# Mutating an antibody Fv against CbpM

The starting design is an antibody Fv, made of heavy (HC) and light (LC) variable domains, modelled against the chaperone modulatory protein CbpM from Betaproteobacteria. Every structure and outcome here is computed, so statements about binding are predictions and not measurements.

Target sequence: MRTPNQRHSHEEWEHTTEEVDLKIVQLAVMCNIRLLEPGVINRVLDNDTSLCHSDHQGAFEQLRGMVFLHYEIQKRLAGELGAADAAEVVARVRQHLLVRVGTQLGTPR

Starting design: VH: QVQLQQSGPELVRPGASVKISCKASGYNFINGAINWVKQRPGQGLEWIGWIFPLRGATKYNEKFKGKATLTVDKSSSTAFMQLSSLTSEDSAVYFCATAVNLYSEYWGQGTTVTVSS VL: DIVMTQAAFSNPVTLGTSASISCRSSKSIEEDDIYTDLYWYLQRPGQSPQLLIYRISKRASGVPDRFSGSGSGTDFALRISRVEAEDVGVYYCGQDEYARLTFGTGTKLELK

A model of the two together, with the target as the first chain:
Amino acid sequence: MRTPNQRHSHEEWEHTTEEVDLKIVQLAVMCNIRLLEPGVINRVLDNDTSLCHSDHQGAFEQLRGMVFLHYEIQKRLAGELGAADAAEVVARVRQHLLVRVGTQLGTPR
Amino acid sequence: QVQLQQSGPELVRPGASVKISCKASGYNFINGAINWVKQRPGQGLEWIGWIFPLRGATKYNEKFKGKATLTVDKSSSTAFMQLSSLTSEDSAVYFCATAVNLYSEYWGQGTTVTVSS
Amino acid sequence: DIVMTQAAFSNPVTLGTSASISCRSSKSIEEDDIYTDLYWYLQRPGQSPQLLIYRISKRASGVPDRFSGSGSGTDFALRISRVEAEDVGVYYCGQDEYARLTFGTGTKLELK
Repeated sequence: MRTPNQRHSHEEWEHTTEEVDLKIVQLAVMCNIRLLEPGVINRVLDNDTSLCHSDHQGAFEQLRGMVFLHYEIQKRLAGELGAADAAEVVARVRQHLLVRVGTQLGTPR
Repeated sequence: QVQLQQSGPELVRPGASVKISCKASGYNFINGAINWVKQRPGQGLEWIGWIFPLRGATKYNEKFKGKATLTVDKSSSTAFMQLSSLTSEDSAVYFCATAVNLYSEYWGQGTTVTVSS
Repeated sequence: DIVMTQAAFSNPVTLGTSASISCRSSKSIEEDDIYTDLYWYLQRPGQSPQLLIYRISKRASGVPDRFSGSGSGTDFALRISRVEAEDVGVYYCGQDEYARLTFGTGTKLELK
């Protein structure tokens, strides 16, 4: 069981993660990028500009930045909470994102 | 273009405190942690800690807890490190650094702190 | 604490030949582990450190392809083909387990 201070910190991290991940969903839609397809997140992080039409390269740059930020948050969350607790938070936020992607674009394939 | 500009050199007496600034430009300041690194003359790199501007969260190398205090001012996109109770062991160059993506990392020019007795 | 071990000096090399710099971690590092990463840095005389390699083997932006990283588990290497005068400096490996960054002690590249 987490202490009261740890529980408050975990809630702040979940909120921060959710804010970032909502922006990622919006940018991925704008770029027509299916982030949940295998390998796609790594291609975004590695700046594979072929994933996105040239007219949306500004949005792609923002998407790359936000995906990097999400990744950095996960590393720091794991360091604060321990790997098992961090994985639980990440899993909850990921499920929330899947629902929102499905709502905006239909069920992810 | 991303730039981290650090404050100028400091000459201080033992027992005093010093506050070093690191002004960021060319990227969204809240998107990446600012790491602080110590390097004594002729020595290697030693991680002090990081601050994550989005929430102000910090993590310290245990060696530097009580010695270093990391803060940020979001409105000026500036990170700060305060070093307290200075001794000759604190004489070093101090760097700030940030990663804005996986394949690019930016370092400030370094701030030399000299503690003279 | 994770300890990153490097020799203080490389074997001296002739310009245009290759060099290899080794790093050993006290804990296993996997390329796809989002909680732990392995880096290589170069610090040239009088300069700030420069990121060369991330995720064991991937080159950072603007880094020439004569630099390559390899390794697995606890043993890692940076290879420099066709060494140039600008490659002189101190090479650090680094890792960040859960964003706790630690550096190796550094390996100075020496020319014959």

Numbering runs sequentially along each chain, and residues without an HC or LC label belong to the target.

The Fv sits on a largely helical surface. In CDR-H2, HC Phe52 nestles among Trp13, Leu69, Ile73 and Arg76, with HC Trp50 also against Arg76 and HC Leu54 and HC Arg55 near Thr16. In CDR-H3, HC Leu102 meets Leu45 and Phe68, while HC Tyr103 hydrogen bonds to Arg64. LC Asp96 forms a salt bridge with Lys75. Each round mutates the template, meaning the best design so far, and is judged against it.

## Round 1: HC K59S

HC Lys59, in CDR-H2, only grazes Gly79. Shortening it to serine is expected to help, and K59S enters the template.

The serine makes no lasting target contact, so new contacts do not explain the gain. Removing a long, positive side chain from the neighbourhood of Arg76 may be what counts.

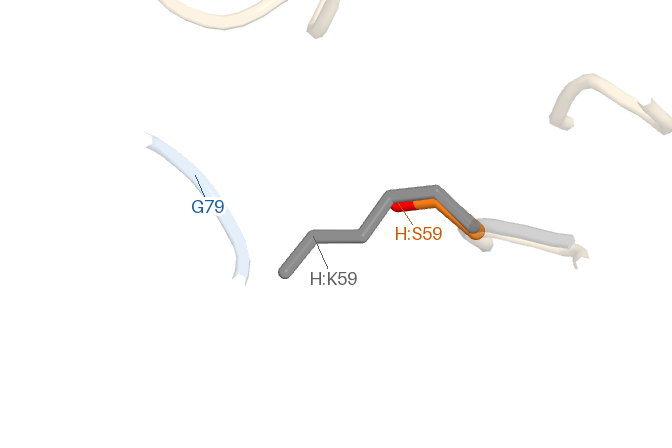
HC K59S near Gly79, with the old side chain in gray, the new one in orange and target residues in blue. These views use one predicted model apiece and draw its polar contacts as dashes; a bond that most other predictions lack is treated as absent in the text.

## Round 2: LC Y98R

LC Tyr98, in CDR-L3, lies against Ala78 and Gly79. An arginine here is expected to hurt, so the tyrosine stays.

The arginine reaches only Gly79. LC Tyr35 also leaves Ala78, although it picks up Tyr71 and HC Trp50 picks up Glu80. In this pose, a flat ring probably covers the two small residues better than a flexible, charged chain does.

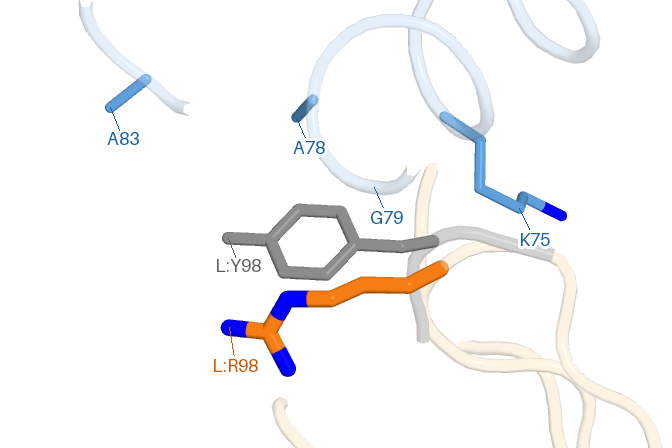
LC Y98R with Lys75, Ala78, Gly79 and Ala83.

## Round 3: HC A99S + V100Y + N101V + LC D37Y

In CDR-H3, HC Ala99 rests on Phe68, HC Val100 brushes Gly65 and Phe68, and HC Asn101 skims Phe68. LC Asp37 pairs with Lys75. Together, the four mutations are expected to hurt badly and are dropped.

No reliable pose emerges. Crowding around Phe68 and removal of the Lys75 salt bridge are both plausible causes, but they cannot be separated.

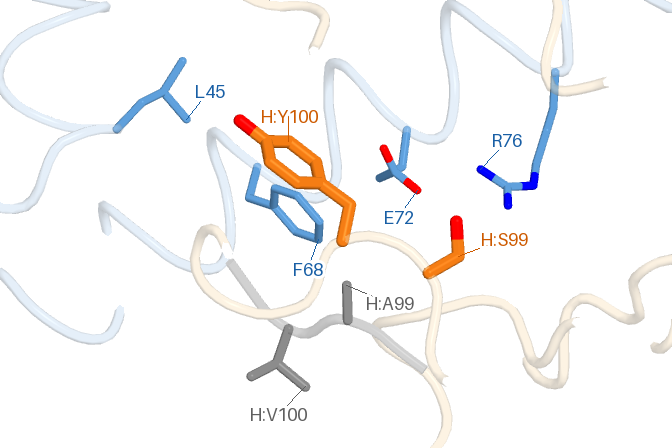
HC V100Y and A99S, overlaid on the template's pose, with Leu45, Phe68, Glu72 and Arg76.

## Round 4: HC N101G

This round changes only HC Asn101, with its light touch on Phe68. Glycine is expected to hurt, and the template is unchanged.

The glycine makes faint contact with Arg64 and Phe68, which does little to explain the result. Its extra flexibility may loosen the loop that presents HC Leu102 and HC Tyr103.

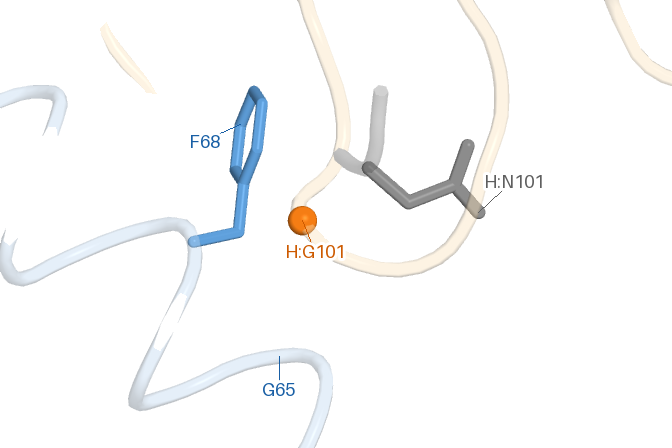
HC N101G beside Gly65 and Phe68.

## Round 5: HC A33D

HC Ala33, in CDR-H1, sits just within reach of Arg76. The move to aspartate is expected to hurt and is not kept.

The aspartate gains a salt bridge with Arg76 but also lands close to Glu72, and LC Asp37 loses its bridge to Lys75. Repulsion and the lost pairing probably outweigh the gain. A new charge has to suit all its neighbours.

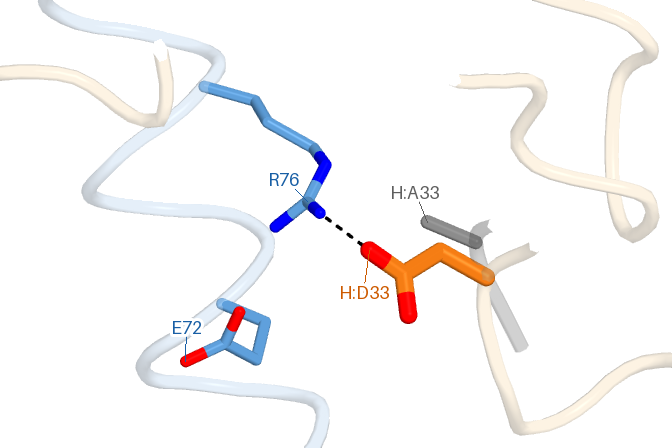
HC A33D with Glu72 and Arg76.

## Round 6: HC W50Q

HC Trp50 leans on Arg76. Replacing it with glutamine is expected to help a great deal, and W50Q joins K59S in the template.

The glutamine still lies against Arg76 and now hydrogen bonds to both it and Glu72. A neutral amide can donate to an acid and accept from a base, which likely suits this mixed pair. Contacts also shift elsewhere: HC Asn31 reaches Met66, HC Trp47 meets Arg76, and HC Leu54 moves from Thr16 to Glu19. Some packing at Arg64 and Ala78 is lost.

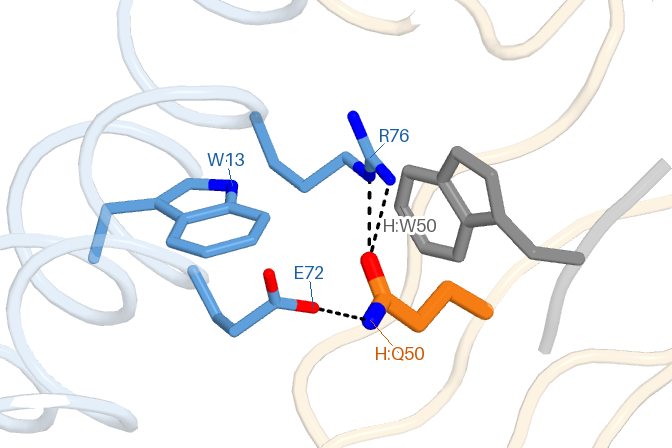
HC W50Q with Trp13, Glu72 and Arg76.

## Round 7: HC G32I + R55S + N101L + LC D33E

HC Arg55 forms salt bridges with Glu12 and Glu19 and lies along His15 and Thr16. The other contacts are marginal: HC Gly32 with Leu69, HC Asn101 with Arg64 and Phe68, and LC Asp33 with Asn42. This set is expected to hurt severely and is discarded.

The variant cannot be placed on the target with confidence. Serine cannot replace the arginine's charge pairs, making R55S a natural suspect, though the other three mutations may contribute.

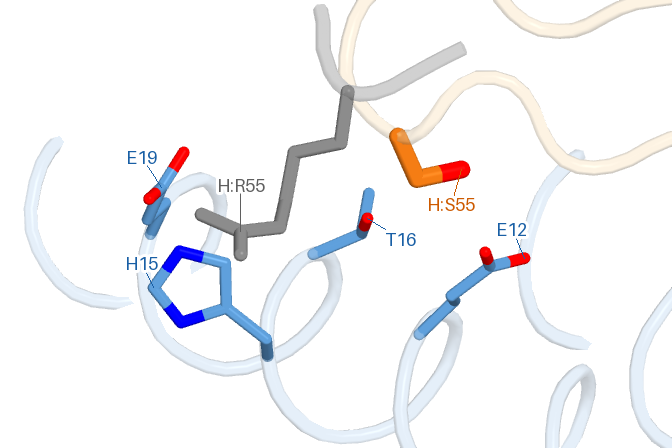
HC R55S with Glu12, His15, Thr16 and Glu19.

## Round 8: HC N31Y + T58S + LC D32E + Y98R

HC Asn31 contacts Met66, and HC Thr58 lightly touches Trp13 and Glu80. Neither LC Asp32 nor, by now, LC Tyr98 holds a steady contact. The combination is expected to help, so all four mutations pass into the template.

HC Tyr31 sets a ring against Met66, a plausible match for that nonpolar side chain. HC Ser58 keeps the same faint contacts, LC Glu32 has no steady partner, and LC Arg98 makes a backbone-to-backbone hydrogen bond with Gly79. No single mutation can take the credit. Y98R, unfavourable in round 2, may cost less now that the tyrosine has no contacts to lose, or its companions may simply compensate.

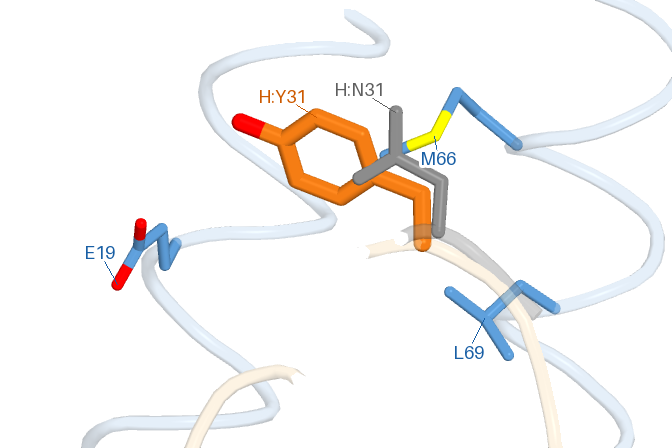
HC N31Y with Glu19, Met66 and Leu69.

## Round 9: HC F52W

HC Phe52 is surrounded by Trp13, Leu69, Glu72, Ile73 and Arg76. Enlarging it to tryptophan is expected to hurt greatly, and phenylalanine remains.

The prediction settles on no trustworthy pose. The likeliest reading is that phenylalanine already fills this pocket, leaving no room for a double ring.

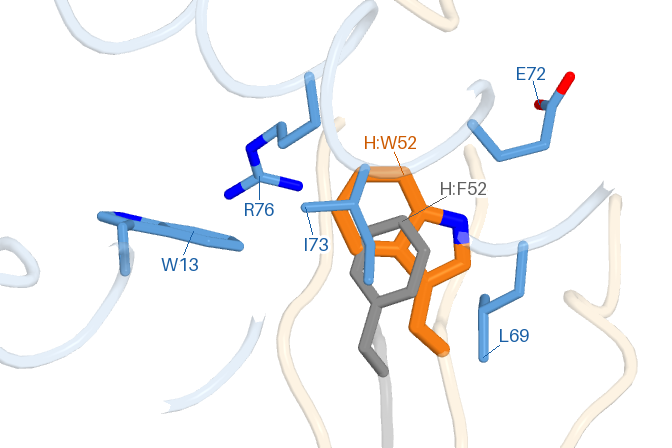
HC F52W among Trp13, Leu69, Glu72, Ile73 and Arg76.

## Round 10: HC N101W

HC Asn101 has only glancing contact with Arg64 and Phe68. Tryptophan in its place is expected to hurt and is set aside.

The new ring settles on Gly65 and LC Tyr35 gains Gln74, but HC Leu102 loses both Leu45 and Phe68. Since glycine also fares worse, asparagine may matter mainly for keeping the loop in shape.

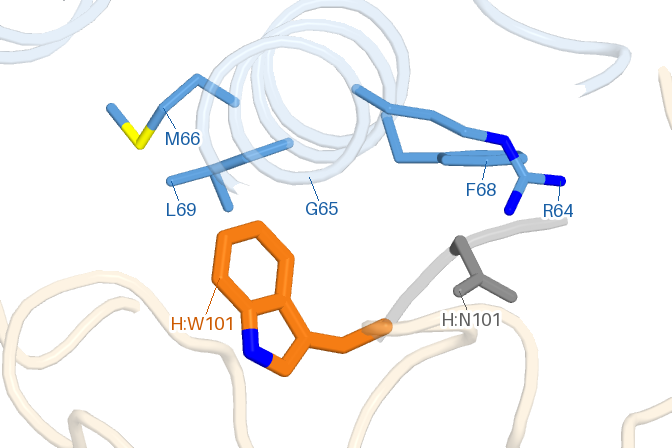
HC N101W with Arg64, Gly65, Met66, Phe68 and Leu69.

## Round 11: HC A33G + A57Y + LC D33N + R100F

HC Ala33 brushes Leu69, HC Ala57 sits against Trp13, LC Asp33 contacts Asn42, and LC Arg100 has no steady partner. These mutations are expected to hurt substantially, and none is carried forward.

HC Tyr57 meets Thr16 instead of Trp13, while the other three new residues hold no stable contact. HC Gln50 loses its bond to Glu72 and its packing against Arg76, and HC Phe52 parts from Trp13. New hydrogen bonds to His15 and Arg76 apparently fail to compensate. The bulky tyrosine may displace CDR-H2, but it is not tested alone.

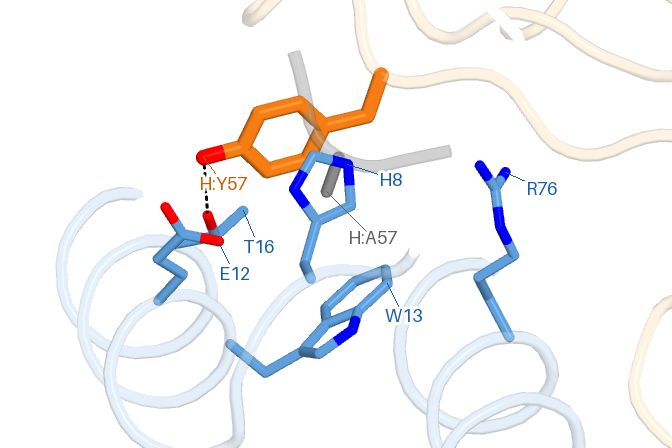
HC A57Y with His8, Glu12, Trp13, Thr16 and Arg76.

## Round 12: HC F52V + G56S + S59Y + LC R98S

HC Phe52 occupies its pocket, and HC Ser59 now touches Arg76 and hydrogen bonds to Glu80. LC Arg98 has its backbone bond to Gly79, whereas HC Gly56 has no steady contact. The four changes are expected to hurt, leaving the template as it is.

HC Val52 retains only Trp13, and neither new serine engages the target. HC Tyr59 spreads across Trp13, Arg76, Gly79 and Glu80 but lacks the hydrogen bond. An underfilled pocket probably contributes, despite added contacts from HC Arg55 and HC Ser58.

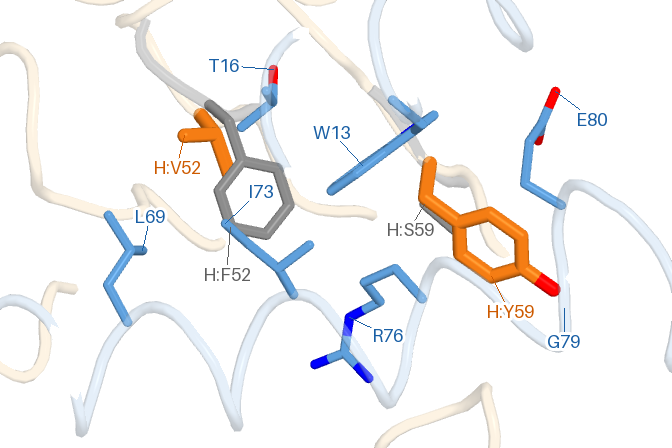
HC F52V and S59Y with Trp13, Thr16, Leu69, Ile73, Arg76, Gly79 and Glu80.

## Round 13: LC D33L + Y35Q + D37N + D96F

LC Asp33 touches Asn42, and LC Tyr35 rests on Tyr71. LC Asp37 pairs with Lys75, while LC Asp96 bridges Lys75 and Arg76 despite lying near Glu72. This variant is expected to hurt heavily and is not adopted.

It yields no dependable pose. Three acids disappear at once, including both partners of Lys75, so lost charge pairing is a reasonable explanation, though no one mutation is isolated.

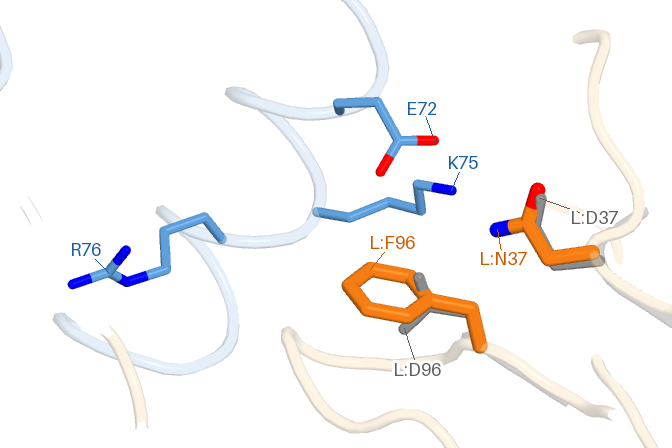
LC D96F and D37N with Glu72, Lys75 and Arg76.

## Round 14: HC Q50R

HC Gln50 hydrogen bonds to Glu72 and Arg76. Arginine is expected to hurt sharply, so glutamine keeps its place.

No convincing pose is found. Arginine could pair with Glu72, but it would bring extra length and positive charge right up to Arg76. With tryptophan also inferior to glutamine, the site seems to prefer a medium-sized, neutral, polar residue.

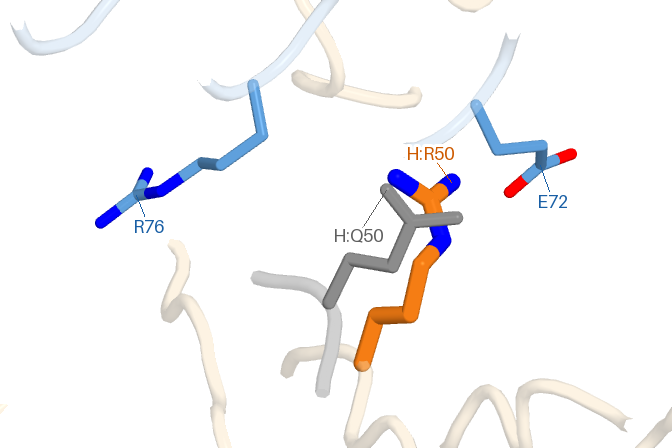
HC Q50R with Glu72 and Arg76.

## Round 15: LC Y54V

LC Tyr54, a framework residue, just reaches Asp46. Valine is expected to make little difference, and the template keeps its tyrosine.

The valine has no steady contact. HC Tyr103 trades Arg64 and Asn47 for Asp46, HC Asn101 moves against Arg64, and HC Leu102 loses Leu45. These gains and losses appear to cancel.

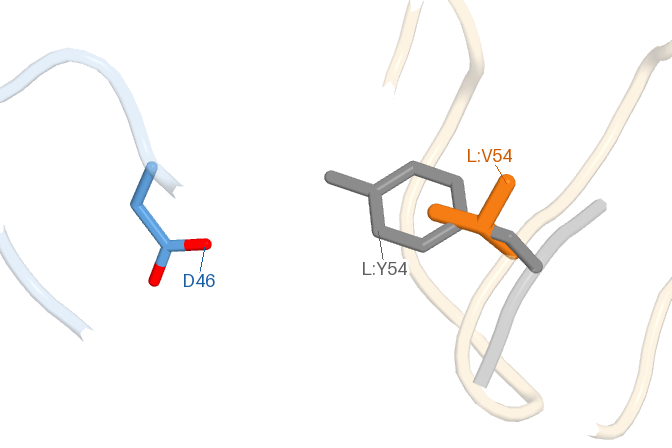
LC Y54V near Asp46.

## Round 16: HC L54F

HC Leu54 lies against Thr16 and Glu19. Phenylalanine here is expected to hurt considerably and is rejected.

The ring keeps both contacts and adds Val20, so the contacts do not explain the drop. The larger, stiffer side chain may fit this helix face only under strain.

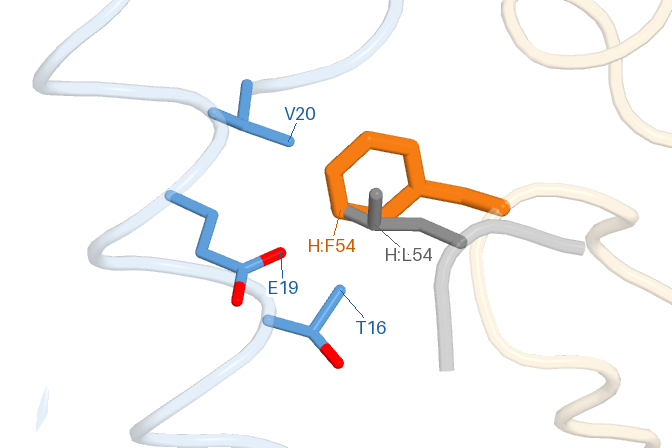
HC L54F with Thr16, Glu19 and Val20.

## The final design

The best design is the template from round 8, carrying HC N31Y + W50Q + T58S + K59S + LC D32E + Y98R. It is predicted to bind far better than the start, with a confidently modelled interface.

Final design: VH: QVQLQQSGPELVRPGASVKISCKASGYNFIYGAINWVKQRPGQGLEWIGQIFPLRGASSYNEKFKGKATLTVDKSSSTAFMQLSSLTSEDSAVYFCATAVNLYSEYWGQGTTVTVSS VL: DIVMTQAAFSNPVTLGTSASISCRSSKSIEEEDIYTDLYWYLQRPGQSPQLLIYRISKRASGVPDRFSGSGSGTDFALRISRVEAEDVGVYYCGQDERARLTFGTGTKLELK

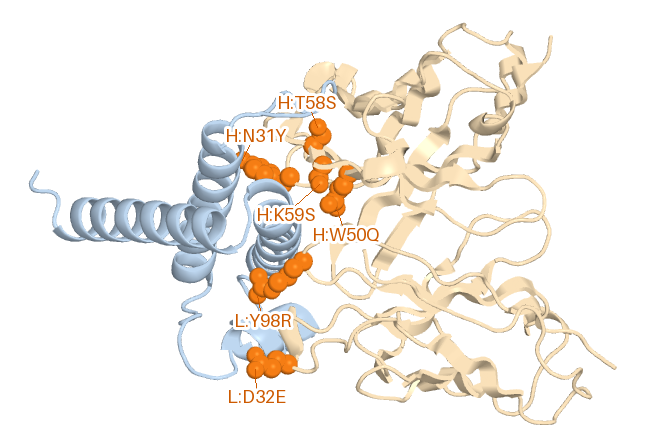
The final complex, with the target in pale blue, the binder in pale orange and side chains that differ from the start as orange spheres.

## What this target wants from a binder

The predictions favour a close fit around Glu72 and Arg76: a neutral amide at HC 50 to bond with both, and phenylalanine at HC 52 to fill the pocket they form with Trp13, Leu69 and Ile73. Nearby, they favour serine over lysine at HC 59, and leucine over phenylalanine at HC 54.

The best model also pairs Lys75 with acids at LC 37 and LC 96, Glu19 with HC Arg55, and Asp46 with LC Arg55. HC Leu102 covers Leu45 and Phe68, HC Tyr103 bonds to Arg64, and HC Tyr31 meets Met66. These look worth preserving, although none is tested by a single mutation.

The predictions argue against extra bulk at HC 52, HC 54 or HC 101, glycine at HC 101, an acid at HC 33 beside Glu72, and a base at HC 50 beside Arg76. They favour side chains whose size and charge suit the whole neighbourhood over those that merely add a contact.